Target, Holliday junction resolvase from Kribbella: MTSANKAKGARWELDIVRYLAAVFGRKVRRPHAEGFEDVGDIHVSPFCLQAKNYADVGTALRVGVAGAELQAARAEEKYGVAVIKRRGKGAADAYVAMSLAAFRDLVEEYHALAEDAWKYRELSR

Starting nanobody, numbered sequentially along the chain: QVQLVESGGGLVQAGGSLRLSCAASGFTVSKHEMRWYRQAPGKEREWVAAIRMNTGSTYYADSVKGRFTISRDNAKNTVYLQMNSLKPEDTAVYYCNVVIFRAFDLKEKYWGQGTQVTVSA

Computed backbone of the complex, before any changes:
Amino acid sequence: MTSANKAKGARWELDIVRYLAAVFGRKVRRPHAEGFEDVGDIHVSPFCLQAKNYADVGTALRVGVAGAELQAARAEEKYGVAVIKRRGKGAADAYVAMSLAAFRDLVEEYHALAEDAWKYRELSR
Amino acid sequence: QVQLVESGGGLVQAGGSLRLSCAASGFTVSKHEMRWYRQAPGKEREWVAAIRMNTGSTYYADSVKGRFTISRDNAKNTVYLQMNSLKPEDTAVYYCNVVIFRAFDLKEKYWGQGTQVTVSA
């Protein structure tokens, strides 16, 4: 990887961090090398985010989703997602990609939390 | 009340095999991310393998790919690590791990007591 490509990837990471931190603050973490290689670019628990800024979006999707799943497994996060740079667009318009299996698990969790919230309101009456 | 109990460690010659077991209680293994870690003397604990909740997809550290297999038996609430083609550098205490999310960003990490694996040259 050339120095220019490494700098481009690092800038994309910082753009994502800035965008998310505007809402999530210090919950947005960038794990640095704690003696473990490639443990993830950005964490907003329970998510591990892989930032990809490749010319070929198809390659970014394949590499990003596979890498994010591995990082989630290693870094004790529940979900791995790729955050894909779009040419000419800022962080808010990035594509977010995950496997359908991971998406299904996320939807299941959302429904379980919504059900718990409804039960709490009923018991608190 | 969450408990993880590893077993199956021992002394084995290089090239040999062992199967580690992690008996879990207080939670359902298929509903959580289950992992194996190992720690050699004087080294940091390192991740070895994971099995994803629900789907059962498996992931491995590069150093063990093709030699180790993580699996689970949901009826027995147990996770396994099959270790083949063992090398002296696999010598370590092996730990089973689960991370349980109690809230959006509240994680509870649980570890077993570990089981010793020693691989002689």

All structures and outcomes described here were predicted by computer rather than measured in an experiment.

## Round 1: K31R and M53G

The binder's Lys31 (CDR1) had no steady partner, while Met53 (CDR2) lay against target Lys78 and Asp105. Predicted affinity was lower, and the starting design remained the baseline. The variant could not be placed reliably; glycine may have removed useful packing, but neither mutation was tested alone.

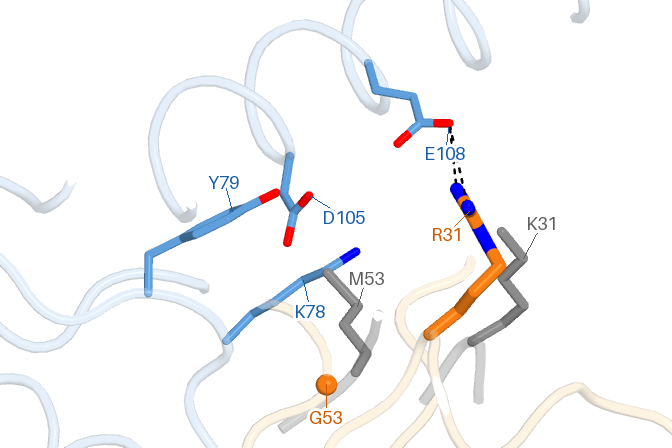
M53G and K31R near target Lys78, Asp105 and Glu108, with old side chains gray, new ones orange and target residues blue. These views use one predicted model apiece and draw its polar contacts as dashes; some don't hold up in repeat predictions, and the text doesn't count them.

## Round 2: M53Q and V99N

Polar amides replaced the binder's Met53, beside target Lys78 and Asp105, and Val99 (CDR3), against target Glu76. The predicted effect was negative. No dependable binding geometry emerged, though one or both sites may need a nonpolar surface.

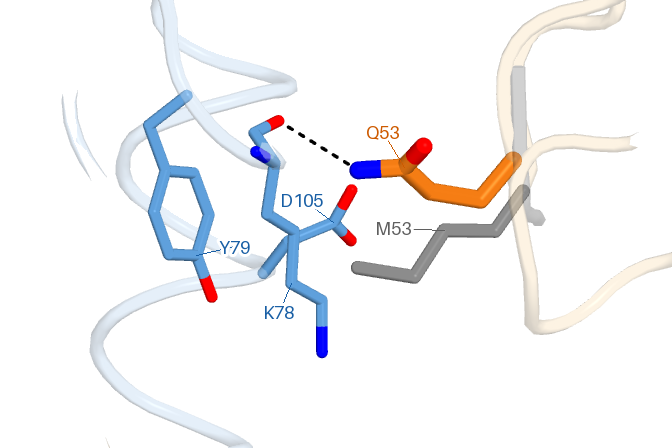
M53Q beside target Lys78, Tyr79 and Asp105.

## Round 3: R52I and K107N

Binder Arg52 (CDR2) formed a salt bridge with target Glu69 and hydrogen-bonded to the target's Lys78 backbone. Binder Lys107 (CDR3) paired with target Glu77, close to the like-charged target Arg29. The mutations were predicted to diminish binding. Placement became uncertain, perhaps because positive charges facing acidic residues were removed.

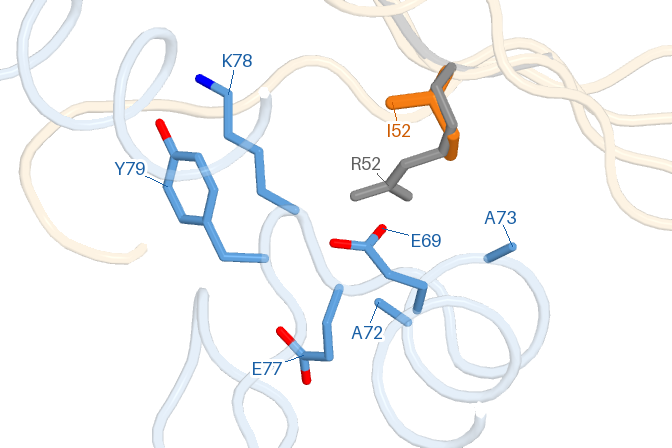
R52I overlaid on the earlier design's pose, near target Glu69 and Lys78.

## Round 4: K31Y and D105L

Binder Lys31 lacked a steady contact, whereas binder Asp105 (CDR3) formed a salt bridge with target Lys27. Predicted affinity was lower. There was no reliable complex to inspect, but leucine's inability to pair with lysine may have contributed.

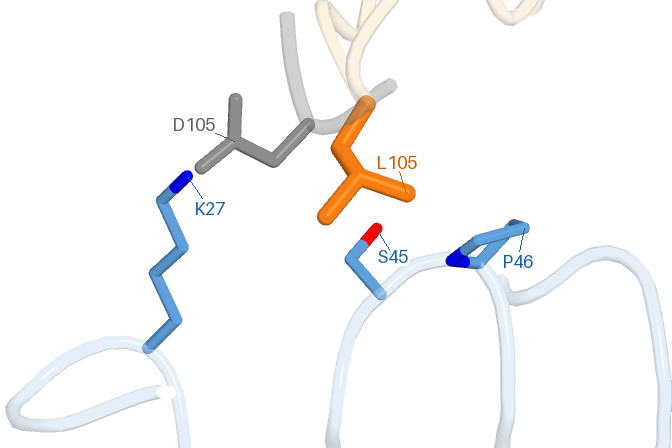
D105L near target Lys27, Ser45 and Pro46.

## Round 5: T55Y and F101W

Binder Thr55 (CDR2) grazed target Ala101 and Arg104, and binder Phe101 (CDR3) rested on target loop residues Pro46 and Lys78. The predicted effect was positive, and both mutations entered the baseline.

Trp101 kept those partners and added target Glu77, while Tyr55 made no steady contact. The larger ring plausibly covered the loops better, though its contribution was not isolated. Elsewhere, binder Ala50 lost its packing and Lys107 its salt bridge.

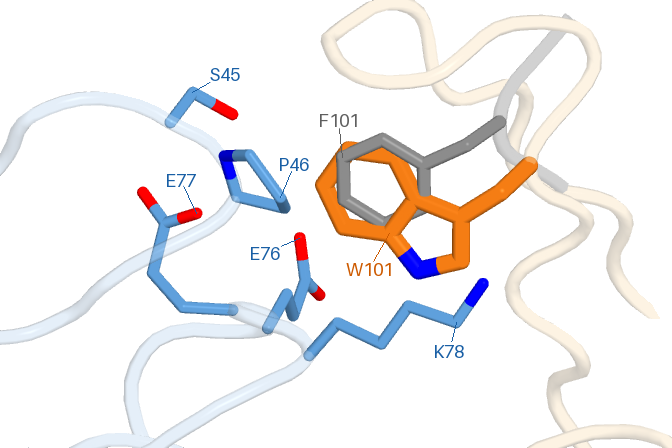
F101W among target Pro46, Glu77 and Lys78.

## Round 6: N97E and K107R

In CDR3, Asn97 brushed target Glu76, and Lys107 now hydrogen-bonded to that residue's backbone. Predicted affinity was essentially unchanged, so neither mutation was kept. Arg107 retained the bond and paired with target Glu77, and binder Arg35 gained contacts, but Glu97 put negative charge beside Glu76. Attraction and repulsion may have cancelled.

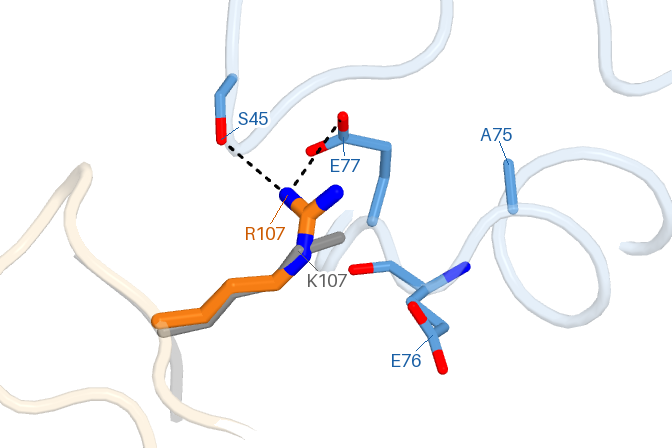
K107R beside target Glu76 and Glu77.

## Round 7: Y59I and V99S

Binder Tyr59 (CDR2) lay across target helix residues Glu69, Leu70 and Ala73, and binder Val99 touched target Glu76. The predicted effect was strongly negative. The variant had no trustworthy placement, possibly because smaller side chains covered these surfaces poorly.

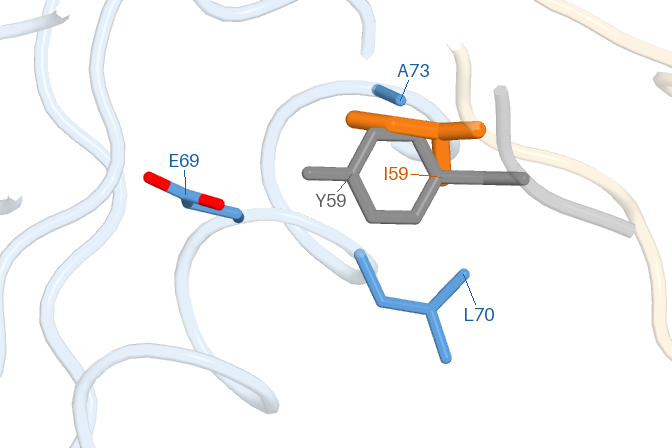
Y59I facing target Glu69, Leu70 and Ala73.

## Round 8: Y59M and D105F

Binder Tyr59, on the target helix, was changed again, along with binder Asp105, the partner of target Lys27. Predicted affinity was far lower. The new contacts were uncertain; losing the flat ring, the salt bridge or both could account for the drop.

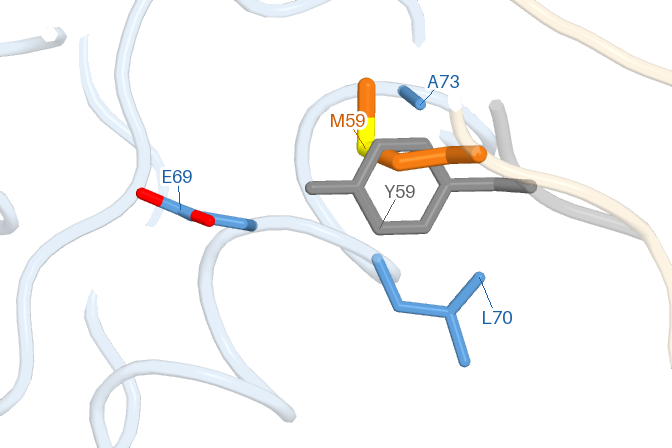
Y59M alongside target Glu69, Leu70 and Ala73.

## Round 9: N54D

Binder Asn54 (CDR2) hydrogen-bonded to the target's Asp105. The predicted effect was neutral, and the baseline stood. Asp54 faced a like charge, and the binder lost its Lys27 salt bridge and some Lys78 contacts on the target. New salt bridges, from binder Lys31 to target Glu108 and binder Arg52 to target Asp105, may have compensated.

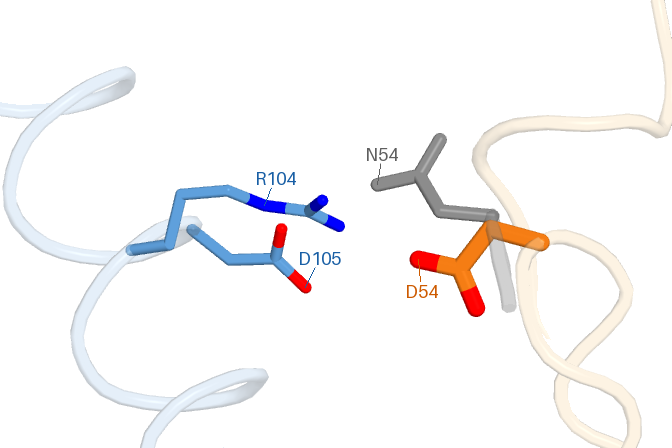
N54D near target Arg104 and Asp105.

## Round 10: W101N and D105K

Binder Trp101 covered target Pro46, Glu77 and Lys78, while binder Asp105 paired with target Lys27. Together the mutations were predicted to diminish binding sharply. No convincing arrangement was found. Removing the broad ring and reversing a charge beside a lysine were both plausible causes.

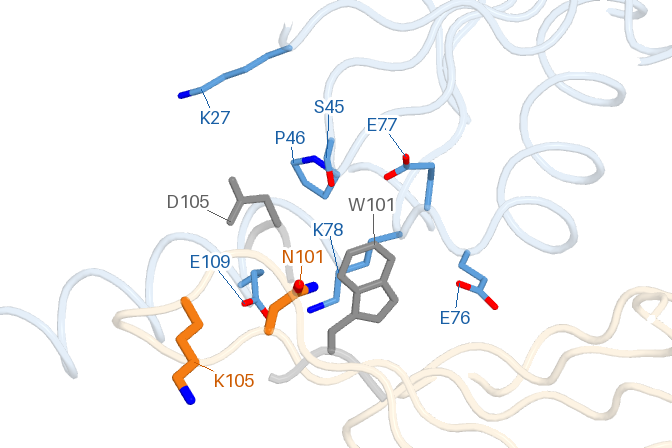
W101N and D105K with target Lys27, Pro46, Glu77 and Lys78.

## Round 11: E33M and F104L

Binder Glu33 (CDR1) scarcely reached target Ala73, and binder Phe104 (CDR3) sat against target Pro46, Phe47 and Leu113. Predicted affinity was higher, making this the new baseline.

Met33 packed against Ala73, Leu104 only skimmed Pro46, and binder Trp101 reached target Ser45. Methionine probably suited alanine's methyl group better than a carboxylate had, although the mutations were not separated.

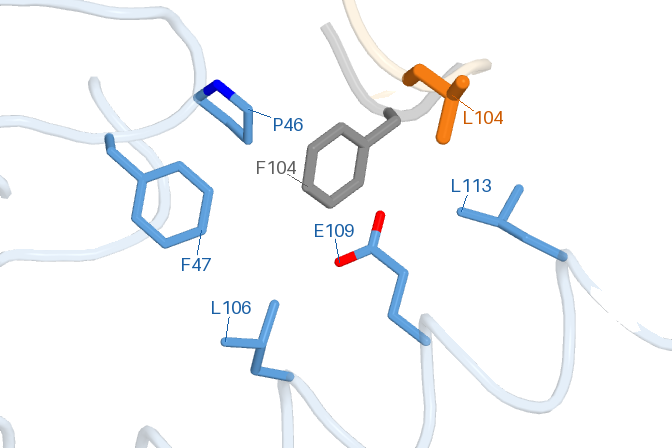
F104L near target Pro46, Phe47 and Leu113.

## Round 12: R52Y and Y55L

Binder Arg52 engaged target Glu69 and the Lys78 backbone, and binder Tyr55 by now rested on target Ala101. The pair had a large negative predicted effect. The binding mode was unresolved, but tyrosine may have been unable to reproduce arginine's polar contacts.

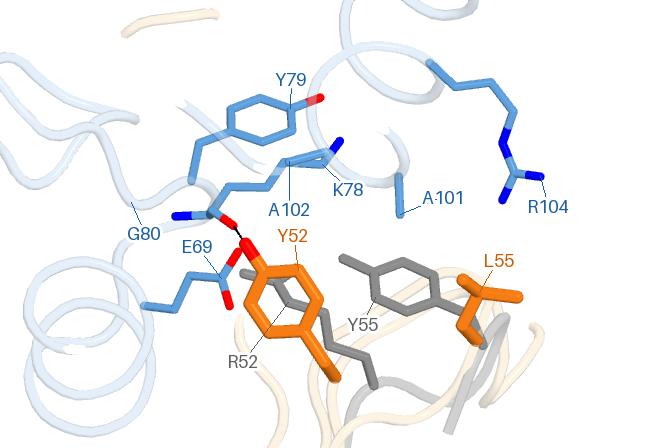
R52Y and Y55L with target Glu69, Lys78 and Ala101.

## Round 13: V99I

Binder Val99 lay against target Glu76. This single mutation was predicted to boost binding and was carried forward. Ile99 touched the same residue, its extra carbon perhaps fitting more snugly. Binder Lys107 regained a bond to the Glu76 backbone that had lapsed in round 11, while binder Lys109 stopped packing there.

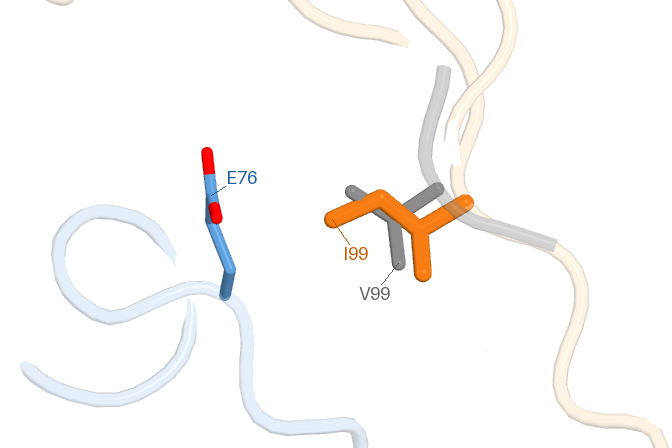
V99I against target Glu76.

## Round 14: N97Q and L106Q

Neither Asn97 nor Leu106, both in CDR3, had a steady target partner at this stage. The predicted effect was positive, and the baseline took both mutations. Gln97 hydrogen-bonded to target Glu76, while Gln106 stayed unengaged. The longer neutral amide probably supplied reach without the repulsion of Glu97, though Gln106 may also have contributed.

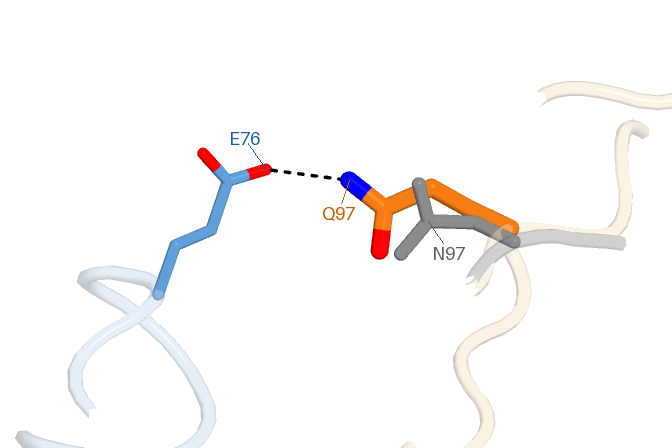
N97Q beside target Glu76.

## Round 15: Y59R and L104Y

Binder Tyr59 covered target Glu69, Leu70 and Ala73, and binder Leu104 now touched target Leu113. Predicted affinity was much lower. Yet Arg59 kept the same partners, and Tyr104 traded Leu113 for packing and a hydrogen bond with target Lys27. These contacts did not explain so large a loss.

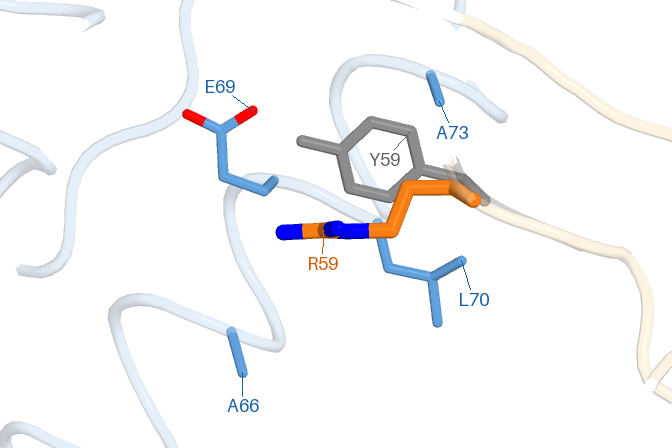
Y59R over target Glu69, Leu70 and Ala73.

## Round 16: K31E and I99M

Binder Lys31 had acquired a salt bridge to target Glu108, and binder Ile99 rested on target Glu76. These mutations were predicted to diminish binding. Glu31 had no steady partner, whereas Met99 still touched Glu76. The lost charge pair was a likely cause, but flexible methionine may also have fitted less well.

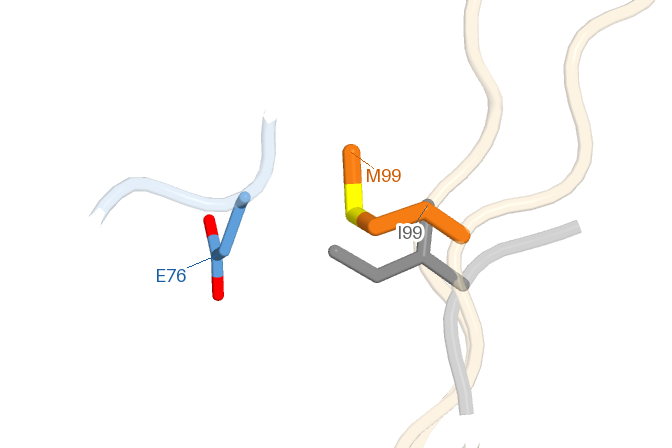
I99M next to target Glu76.

## Round 17: Y55L

Binder Tyr55 leaned on Ala101 in a target helix. The predicted effect was negative. Leu55 kept that contact, so the partners alone offered no explanation; a flat ring may simply have covered the surface better.

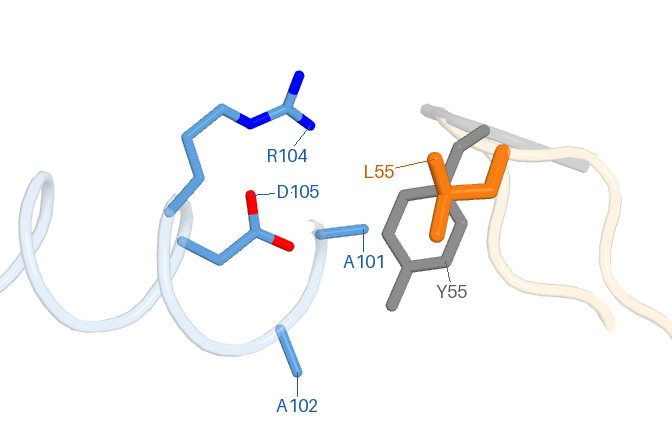
Y55L near target Ala101, Ala102 and Arg104.

## Round 18: R52F

Binder Arg52 still hydrogen-bonded to the target's Lys78 backbone. Predicted affinity was lower, leaving the baseline unchanged. Phe52 packed against target Glu69 but could not donate that bond, which probably mattered. Binder Lys31 also lost target Glu108, and binder Tyr59 lost target Ala73.

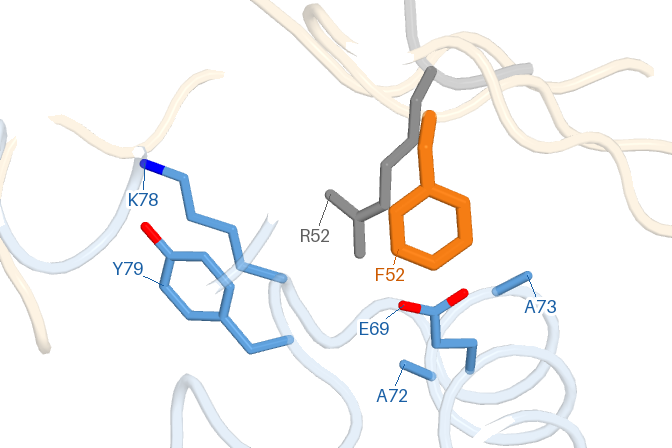
R52F among target Glu69, Ala73 and Lys78.

## The final design

The best design came from round 14 and carried E33M, T55Y, N97Q, V99I, F101W, F104L and L106Q. Its predicted affinity was far higher than the starting design's, with moderate confidence in the modelled interface.

Final sequence: QVQLVESGGGLVQAGGSLRLSCAASGFTVSKHMMRWYRQAPGKEREWVAAIRMNYGSTYYADSVKGRFTISRDNAKNTVYLQMNSLKPEDTAVYYCQVIIWRALDQKEKYWGQGTQVTVSA

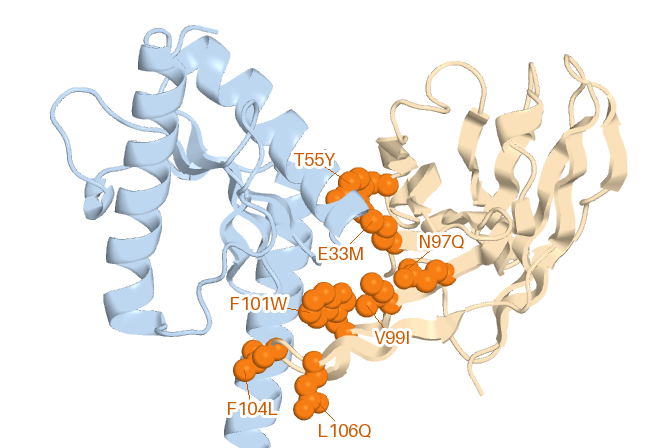
The final complex, with the target pale blue, the binder pale orange and mutated side chains as orange spheres.

## What the predictions favored

The predictions favored surrounding target Glu76 with hydrogen bonds from binder Tyr37, Gln97 and Lys107, branched packing from Ile99 and a salt bridge from Lys109. The target helix around Ala73 suited nonpolar and aromatic cover from binder Met33, Trp47 and Tyr59, with Arg35 bonding to its backbone. Broad rings were preferred at binder 101, over the target loops, and at binder 55, against target Ala101. Binder position 52 favored arginine reaching the target's Lys78 backbone, and position 31 lysine facing target Glu108.

The predictions argued most directly against phenylalanine at binder 52 and leucine at 55. Replacing binder Lys31, Met53, Tyr59 or Asp105, or making position 99 polar, always accompanied lower predicted affinity, though only in paired mutations. Acids at binder 54 or 97, facing target acids, brought no predicted gain.